The target is a coenzyme PQQ synthesis D family protein from Clostridium argentinense.

Target sequence: MISKEICWSYTNTGINIIDNKNNKTIVLDKNGAMIFDLLSKKYDIDNIIINLVNQFGKEFETQIKKDVHSFIQDMRHLEILV

Starting nanobody, numbered sequentially along the chain: QVQLQESGGGLVQAGDSLRLSCTTSGSTFSIVAMGWFRQAPGEEREFGASINWVGRTYYADSVKGRFTISRDNAKNTVYLQMNSLKAEDTAVYYCAAKPSRFIRGGSSPTYWGQGTQVTVSS

Computed backbone of the complex, before any changes:
Amino acid sequence: MISKEICWSYTNTGINIIDNKNNKTIVLDKNGAMIFDLLSKKYDIDNIIINLVNQFGKEFETQIKKDVHSFIQDMRHLEILV
Amino acid sequence: QVQLQESGGGLVQAGDSLRLSCTTSGSTFSIVAMGWFRQAPGEEREFGASINWVGRTYYADSVKGRFTISRDNAKNTVYLQMNSLKAEDTAVYYCAAKPSRFIRGGSSPTYWGQGTQVTVSS
Repeated sequence: MISKEICWSYTNTGINIIDNKNNKTIVLDKNGAMIFDLLSKKYDIDNIIINLVNQFGKEFETQIKKDVHSFIQDMRHLEILV
Repeated sequence: QVQLQESGGGLVQAGDSLRLSCTTSGSTFSIVAMGWFRQAPGEEREFGASINWVGRTYYADSVKGRFTISRDNAKNTVYLQMNSLKAEDTAVYYCAAKPSRFIRGGSSPTYWGQGTQVTVSS
């Protein structure tokens, strides 16, 4: 799922993603970093959603689903996810 | 924070070619994809073509093989080459830029240009 061309490092406030093939570095915000961290640990989409709902509460489930799917789409546009 | 300016629209004959340009200004580091949409009078805006940050392209079936999207990152410009134009291609063409709210500093909905009219007479 995560491209083999991608490296990342953790910061106090997020994750730096380094794409050496395309000479691009991006900085994920806190929400993006939480989703990416679970992806890096091989969670699938459903388990990411379950994990975040358990963490933040069931009342946020609809927004969490939207955010996870939107994050995946954005990272595929950047080809961080393949 | 991002402004999009389309150019290159106009009136042409069926079978002609036309190239649209979209220049981006402002802070673009969070933009993950750019594209072209079109809207005929009384219709919903429809997807035409897009290009992601690394240059991979995507096309609606109605334009595949006739339209080509490309990007010049040095000029912050995306192009739509439209060949073999048909009357049904008549529409206002809108440039779009999709930011990611998950990249620091990128927290906006999709940016849209004001549109450029393309009219294809038969």

All structures and outcomes here are computed predictions, not measurements.

## Trial 1: A33L+Y58N

The binder's Ala33, in CDR1, rests against target His77, while Tyr58, in CDR2, has no steady contact. What does A33L+Y58N do?

The predicted effect is strongly negative, and the starting design remains the current lead. The variant cannot be placed reliably on the target, and this trial alone cannot show which substitution is responsible.

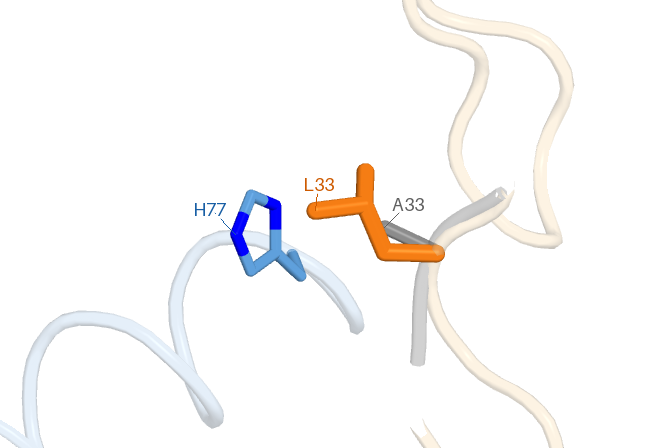
A33L near target His77, overlaid on the earlier pose, with the old side chain gray, the new one orange and target residues blue. Here and below, any dashes link polar atoms that lie close in one sampled model; only those that persist from model to model count as bonds in the text.

## Trial 2: S107E

Ser107, in the binder's CDR3, makes no lasting contact with the target. How does S107E fare?

It falls far behind in the prediction, with no dependable pose, and is dropped. The contacts do not explain this, though a larger, charged side chain might disturb the loop's shape.

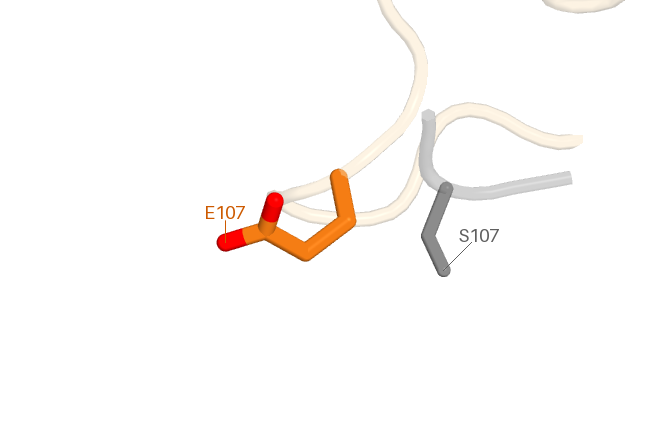
S107E overlaid on the earlier pose, with no target residue close enough to draw.

## Trial 3: F102Q+R104H

In CDR3, Phe102 packs against target Asn31, Gly32, Asp67, Ser70 and Phe71, and forms a backbone hydrogen bond with Asp29. Binder Arg104 lies against target Val27, pairs with its backbone and hydrogen-bonds to Thr13. What follows from F102Q+R104H?

The pair is predicted to be very damaging and is discarded. No clear binding arrangement emerges. Glutamine probably cannot replace the ring's broad packing, and histidine lacks arginine's reach, but the two effects are not separated.

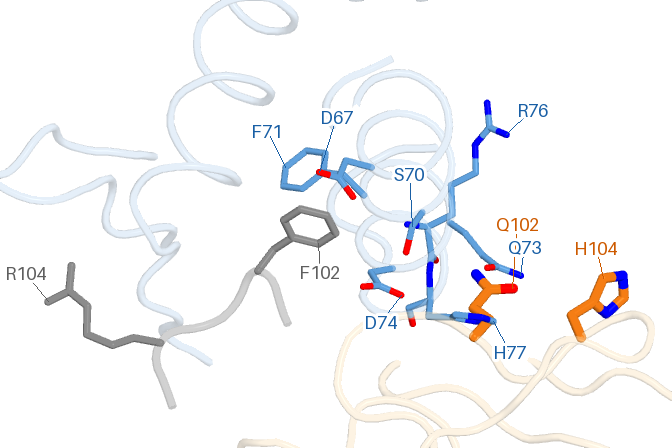
F102Q+R104H overlaid on the earlier pose, with target residues including Asp67, Ser70, Phe71 and Asp74.

## Trial 4: S100A

The binder's Ser100, in CDR3, sits against Asp74 on a target helix and hydrogen-bonds to it. What is the effect of S100A?

The modelled interface deteriorates sharply, so serine stays. The variant's position is uncertain. Alanine is serine without its hydroxyl, which suggests that the hydrogen bond to the aspartate matters.

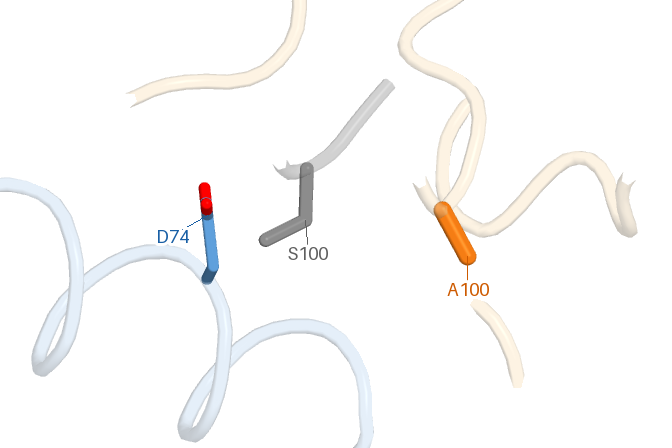
S100A overlaid on the earlier pose beside target Asp74.

## Trial 5: A33L+P109E

Binder Ala33 touches target His77, and Pro109, in CDR3, has no steady contact. What does A33L+P109E do?

The modelled interface improves, and this variant becomes the current lead. Leu33 still packs against His77, and Glu109 finds no regular partner. Binder Asn52 stops packing against His77, and Arg104 loses one hydrogen bond to target Thr13.

Leucine may cover the histidine ring better, or replacing proline may relax the loop; neither can be credited alone. Since leucine is accommodated here, suspicion in trial 1 shifts toward Y58N.

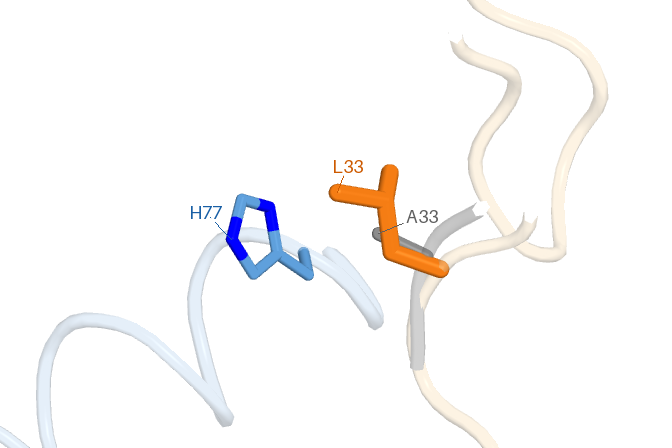
A33L beside target His77.

## Trial 6: S100N

Binder Ser100 still hydrogen-bonds to target Asp74. How does S100N compare with the current lead?

It is predicted to be very harmful, yields no trustworthy pose and is set aside. Asparagine can donate hydrogen bonds too, so polarity alone seems insufficient. The site probably needs serine's small size as well as its hydroxyl.

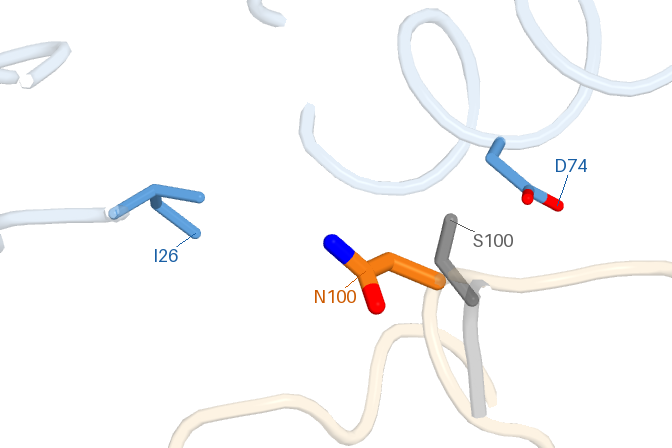
S100N overlaid on the earlier pose, with target Ile26 and Asp74.

## Trial 7: F29G+F102R

The binder's Phe29, in CDR1, only grazes target Ile26, whereas its Phe102 nestles among target Asn31, Gly32, Asp67, Ser70 and Phe71. What happens with F29G+F102R?

This variant comes out far behind in the prediction and is not kept. Its docking is unresolved. As in trial 3, the ring at 102 is gone, and a flexible, charged arginine seems a poor replacement. Glycine could also loosen CDR1, so the cause remains open.

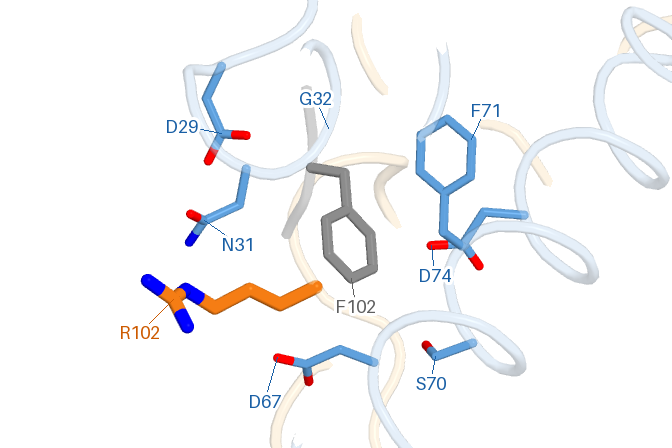
F102R overlaid on the earlier pose, with target residues including Asn31, Gly32, Asp67, Ser70 and Phe71.

## Trial 8: R56Y

Arg56, in the binder's CDR2, forms a salt bridge with Glu79 in a target loop. Where does R56Y leave the design?

The predicted effect is negative, and arginine is retained. Tyr56 makes no steady target contact. The two contacts lost in trial 5 return but apparently do not make up for it. A long, positive side chain probably suits this acidic spot better than a neutral ring.

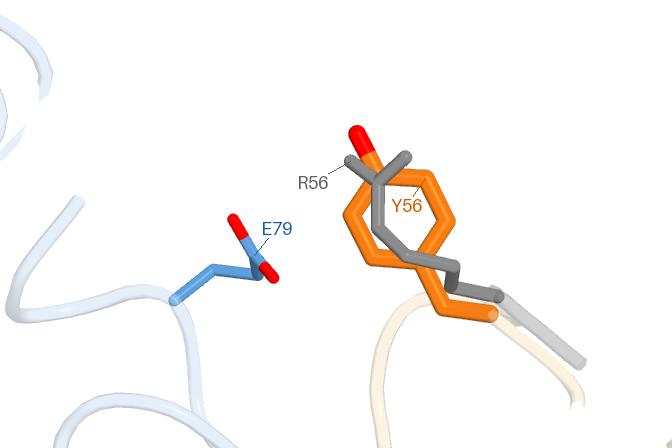
R56Y near target Glu79.

## Trial 9: S100Y+R101L

In CDR3, Ser100 hydrogen-bonds to target Asp74, and Arg101 forms a salt bridge with Asp67 on the same helix. What comes of S100Y+R101L?

The modelled interface deteriorates severely, leaving the current lead unchanged. No convincing pose is found. Tyrosine is probably too bulky where even asparagine fares badly, and leucine cannot form a salt bridge. Either could account for the result.

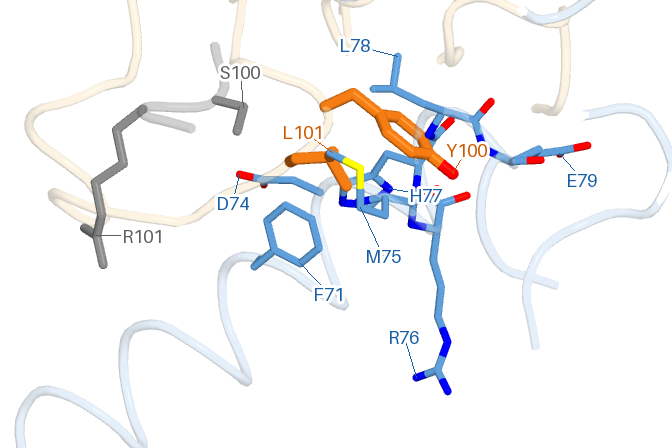
S100Y+R101L overlaid on the earlier pose, with target residues including Phe71, Asp74 and His77.

## Trial 10: I103L

The binder's Ile103, in CDR3, packs against Ile26 on a target strand. How does I103L turn out?

It is predicted to be highly damaging and is rejected, with no settled placement on the target. The two residues are equally large and similarly hydrophobic, so shape is the likely issue. Isoleucine branches nearer the backbone, which favors an extended conformation and may help CDR3 lie along the strand.

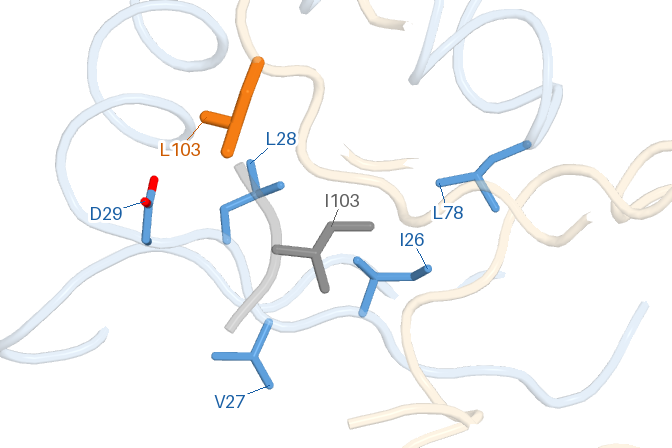
I103L overlaid on the earlier pose, with target Ile26, Val27, Leu28, Asp29 and Leu78.

## Trial 11: V32I+R56N

Binder Val32, in CDR1, contacts target His77 and Leu78, while Arg56 pairs with target Glu79. What does V32I+R56N do?

The pair comes out behind in the prediction and is not carried forward. Ile32 keeps both contacts and also reaches target Asp74, while Asn56 hydrogen-bonds to Glu79. Trading a salt bridge for a neutral bond may be the cost, in line with trial 8, though isoleucine's own effect is unknown.

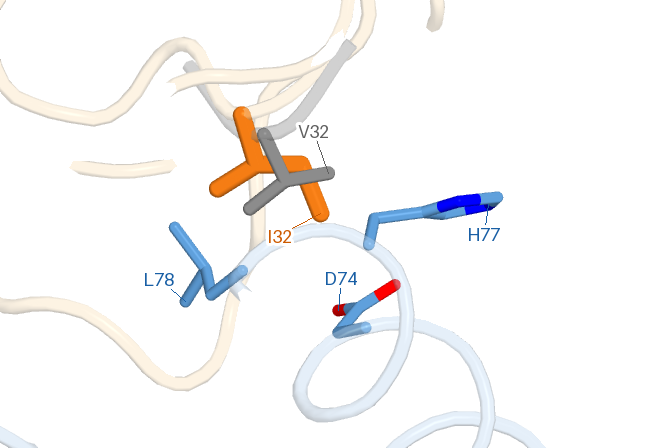
V32I with target Asp74, His77 and Leu78.

## Trial 12: F29S

Binder Phe29 merely brushes target Ile26. What is the effect of F29S?

The substitution is predicted to be advantageous and joins the current lead. The backbone of Ser29 hydrogen-bonds to target Lys24, and binder Trp53 gains a hydrogen bond to the backbone of target Asn22. Removing a bulky, little-used ring may let CDR1 and CDR2 settle closer. It also makes F102R the likelier culprit in trial 7, although glycine is not serine.

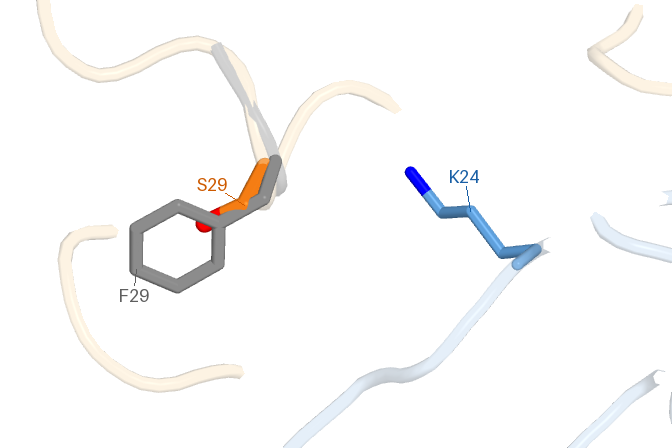
F29S beside target Lys24.

## Trial 13: V32N

In the current lead, binder Val32 packs against target Asp74, His77 and Leu78. How does V32N fare?

The predicted effect is heavily negative, so valine stays. The variant has no well-defined pose. Pressing a polar amide against Leu78 probably sacrifices hydrophobic packing without supplying good hydrogen bonds in return.

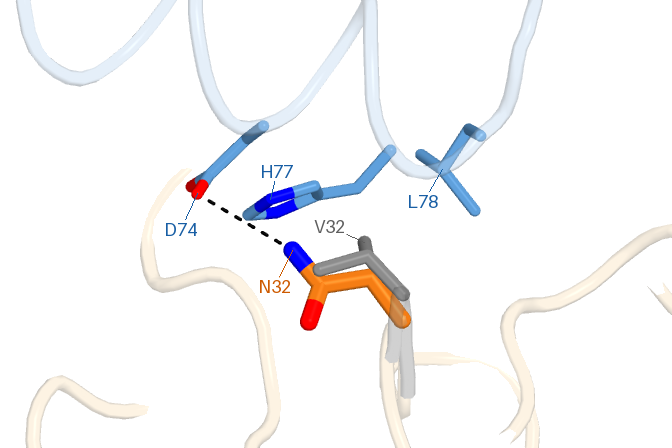
V32N with target Asp74, His77 and Leu78.

## Trial 14: I103V

Binder Ile103 continues to rest on target Ile26. What happens with I103V?

It is predicted to be harmful, though less so than leucine in trial 10, and is dropped. Val103 still touches Ile26, but binder Trp53 loses its bond to target Asn22. Valine keeps isoleucine's branching with one carbon fewer, so it may preserve the loop's shape while filling the space less well.

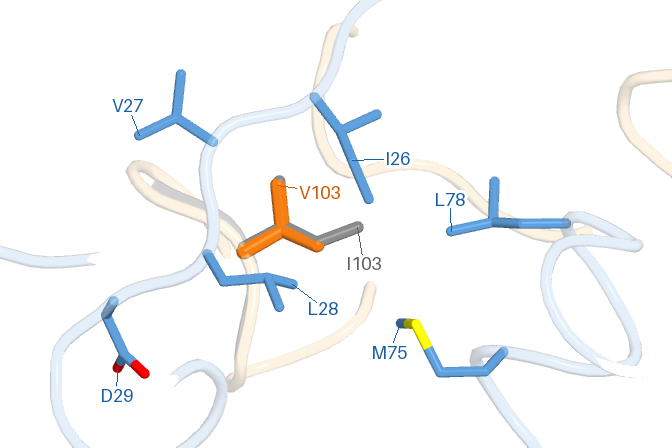
I103V with target residues including Ile26, Leu28, Met75 and Leu78.

## Trial 15: N52S+W53M

In CDR2, Asn52 hydrogen-bonds to target Glu79 and the backbone of His77. Its neighbor Trp53 lies against target Lys24 and bonds to the backbone of Asn22. What does N52S+W53M bring?

The modelled interface improves, making this the current lead. Ser52 keeps the bond to His77 and now packs against it, but no longer bonds to Glu79. Met53 only skims target Leu78.

Nearby, binder Val54 gains contact with Leu78, Tyr58 hydrogen-bonds to His77, and Arg56 exchanges its Glu79 salt bridge for a hydrogen bond to the backbone of target Arg76. The smaller side chains may together let CDR2 close around the end of the helix.

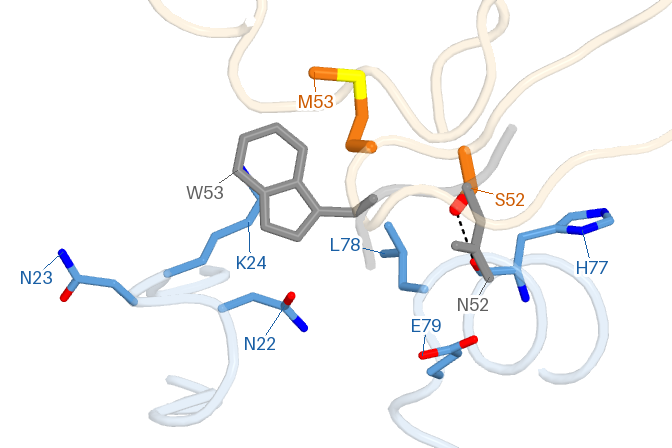
N52S+W53M with target residues including Asn22, Lys24, His77, Leu78 and Glu79.

## Trial 16: R56I+R101S

Binder Arg56 now bonds to the backbone of target Arg76, and binder Arg101 pairs with target Asp67. What is the result of R56I+R101S?

The pair is predicted to be very damaging and is discarded. Ile56 rests against target Glu79, Ser101 makes only glancing contact with target Asp29 and Asp74, and binder Val32 loses touch with Asp74. Removing two positive charges from beside an acidic surface is a plausible cause, though their shares cannot be separated.

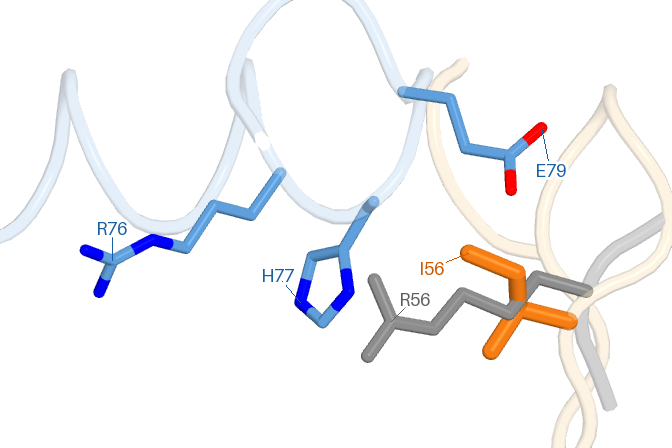
R56I with target Arg76, His77 and Glu79.

## What the target wants

The best design comes from trial 15 and carries F29S+A33L+N52S+W53M+P109E. It is far ahead of the start in the prediction, with a confidently modelled interface.

Final sequence: QVQLQESGGGLVQAGDSLRLSCTTSGSTSSIVLMGWFRQAPGEEREFGASISMVGRTYYADSVKGRFTISRDNAKNTVYLQMNSLKAEDTAVYYCAAKPSRFIRGGSSETYWGQGTQVTVSS

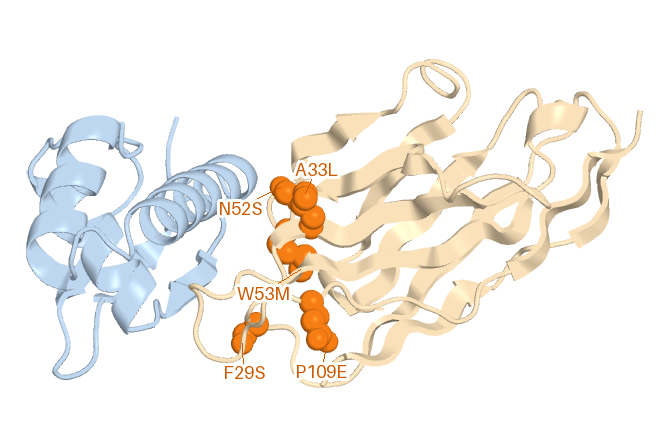
The whole final complex, with the target pale blue, the binder pale orange and side chains that differ from the start as orange spheres.

The predictions favor keeping the binder's CDR3 core intact. Position 100 suits a small hydroxyl facing target Asp74, and position 103 suits isoleucine against target Ile26. Arg101 supplies a positive charge for target Asp67, Phe102 a ring between two helices, and Arg104 packing and backbone pairing with target Val27, although these three were changed only alongside other positions.

Around target His77 and Leu78, the predictions favor hydrophobic side chains at binder positions 32 and 33, serine at 52 together with methionine at 53, and the original Arg56 and Tyr58. At the periphery, serine is preferred to phenylalanine at binder position 29.

The changes they disfavor are removing the arginines that face acidic residues, putting polar side chains at binder positions 32 or 102, and even conservative swaps at 100 or 103. Glutamate at 107 is also best avoided, a reminder that a position without target contacts is not necessarily free to change.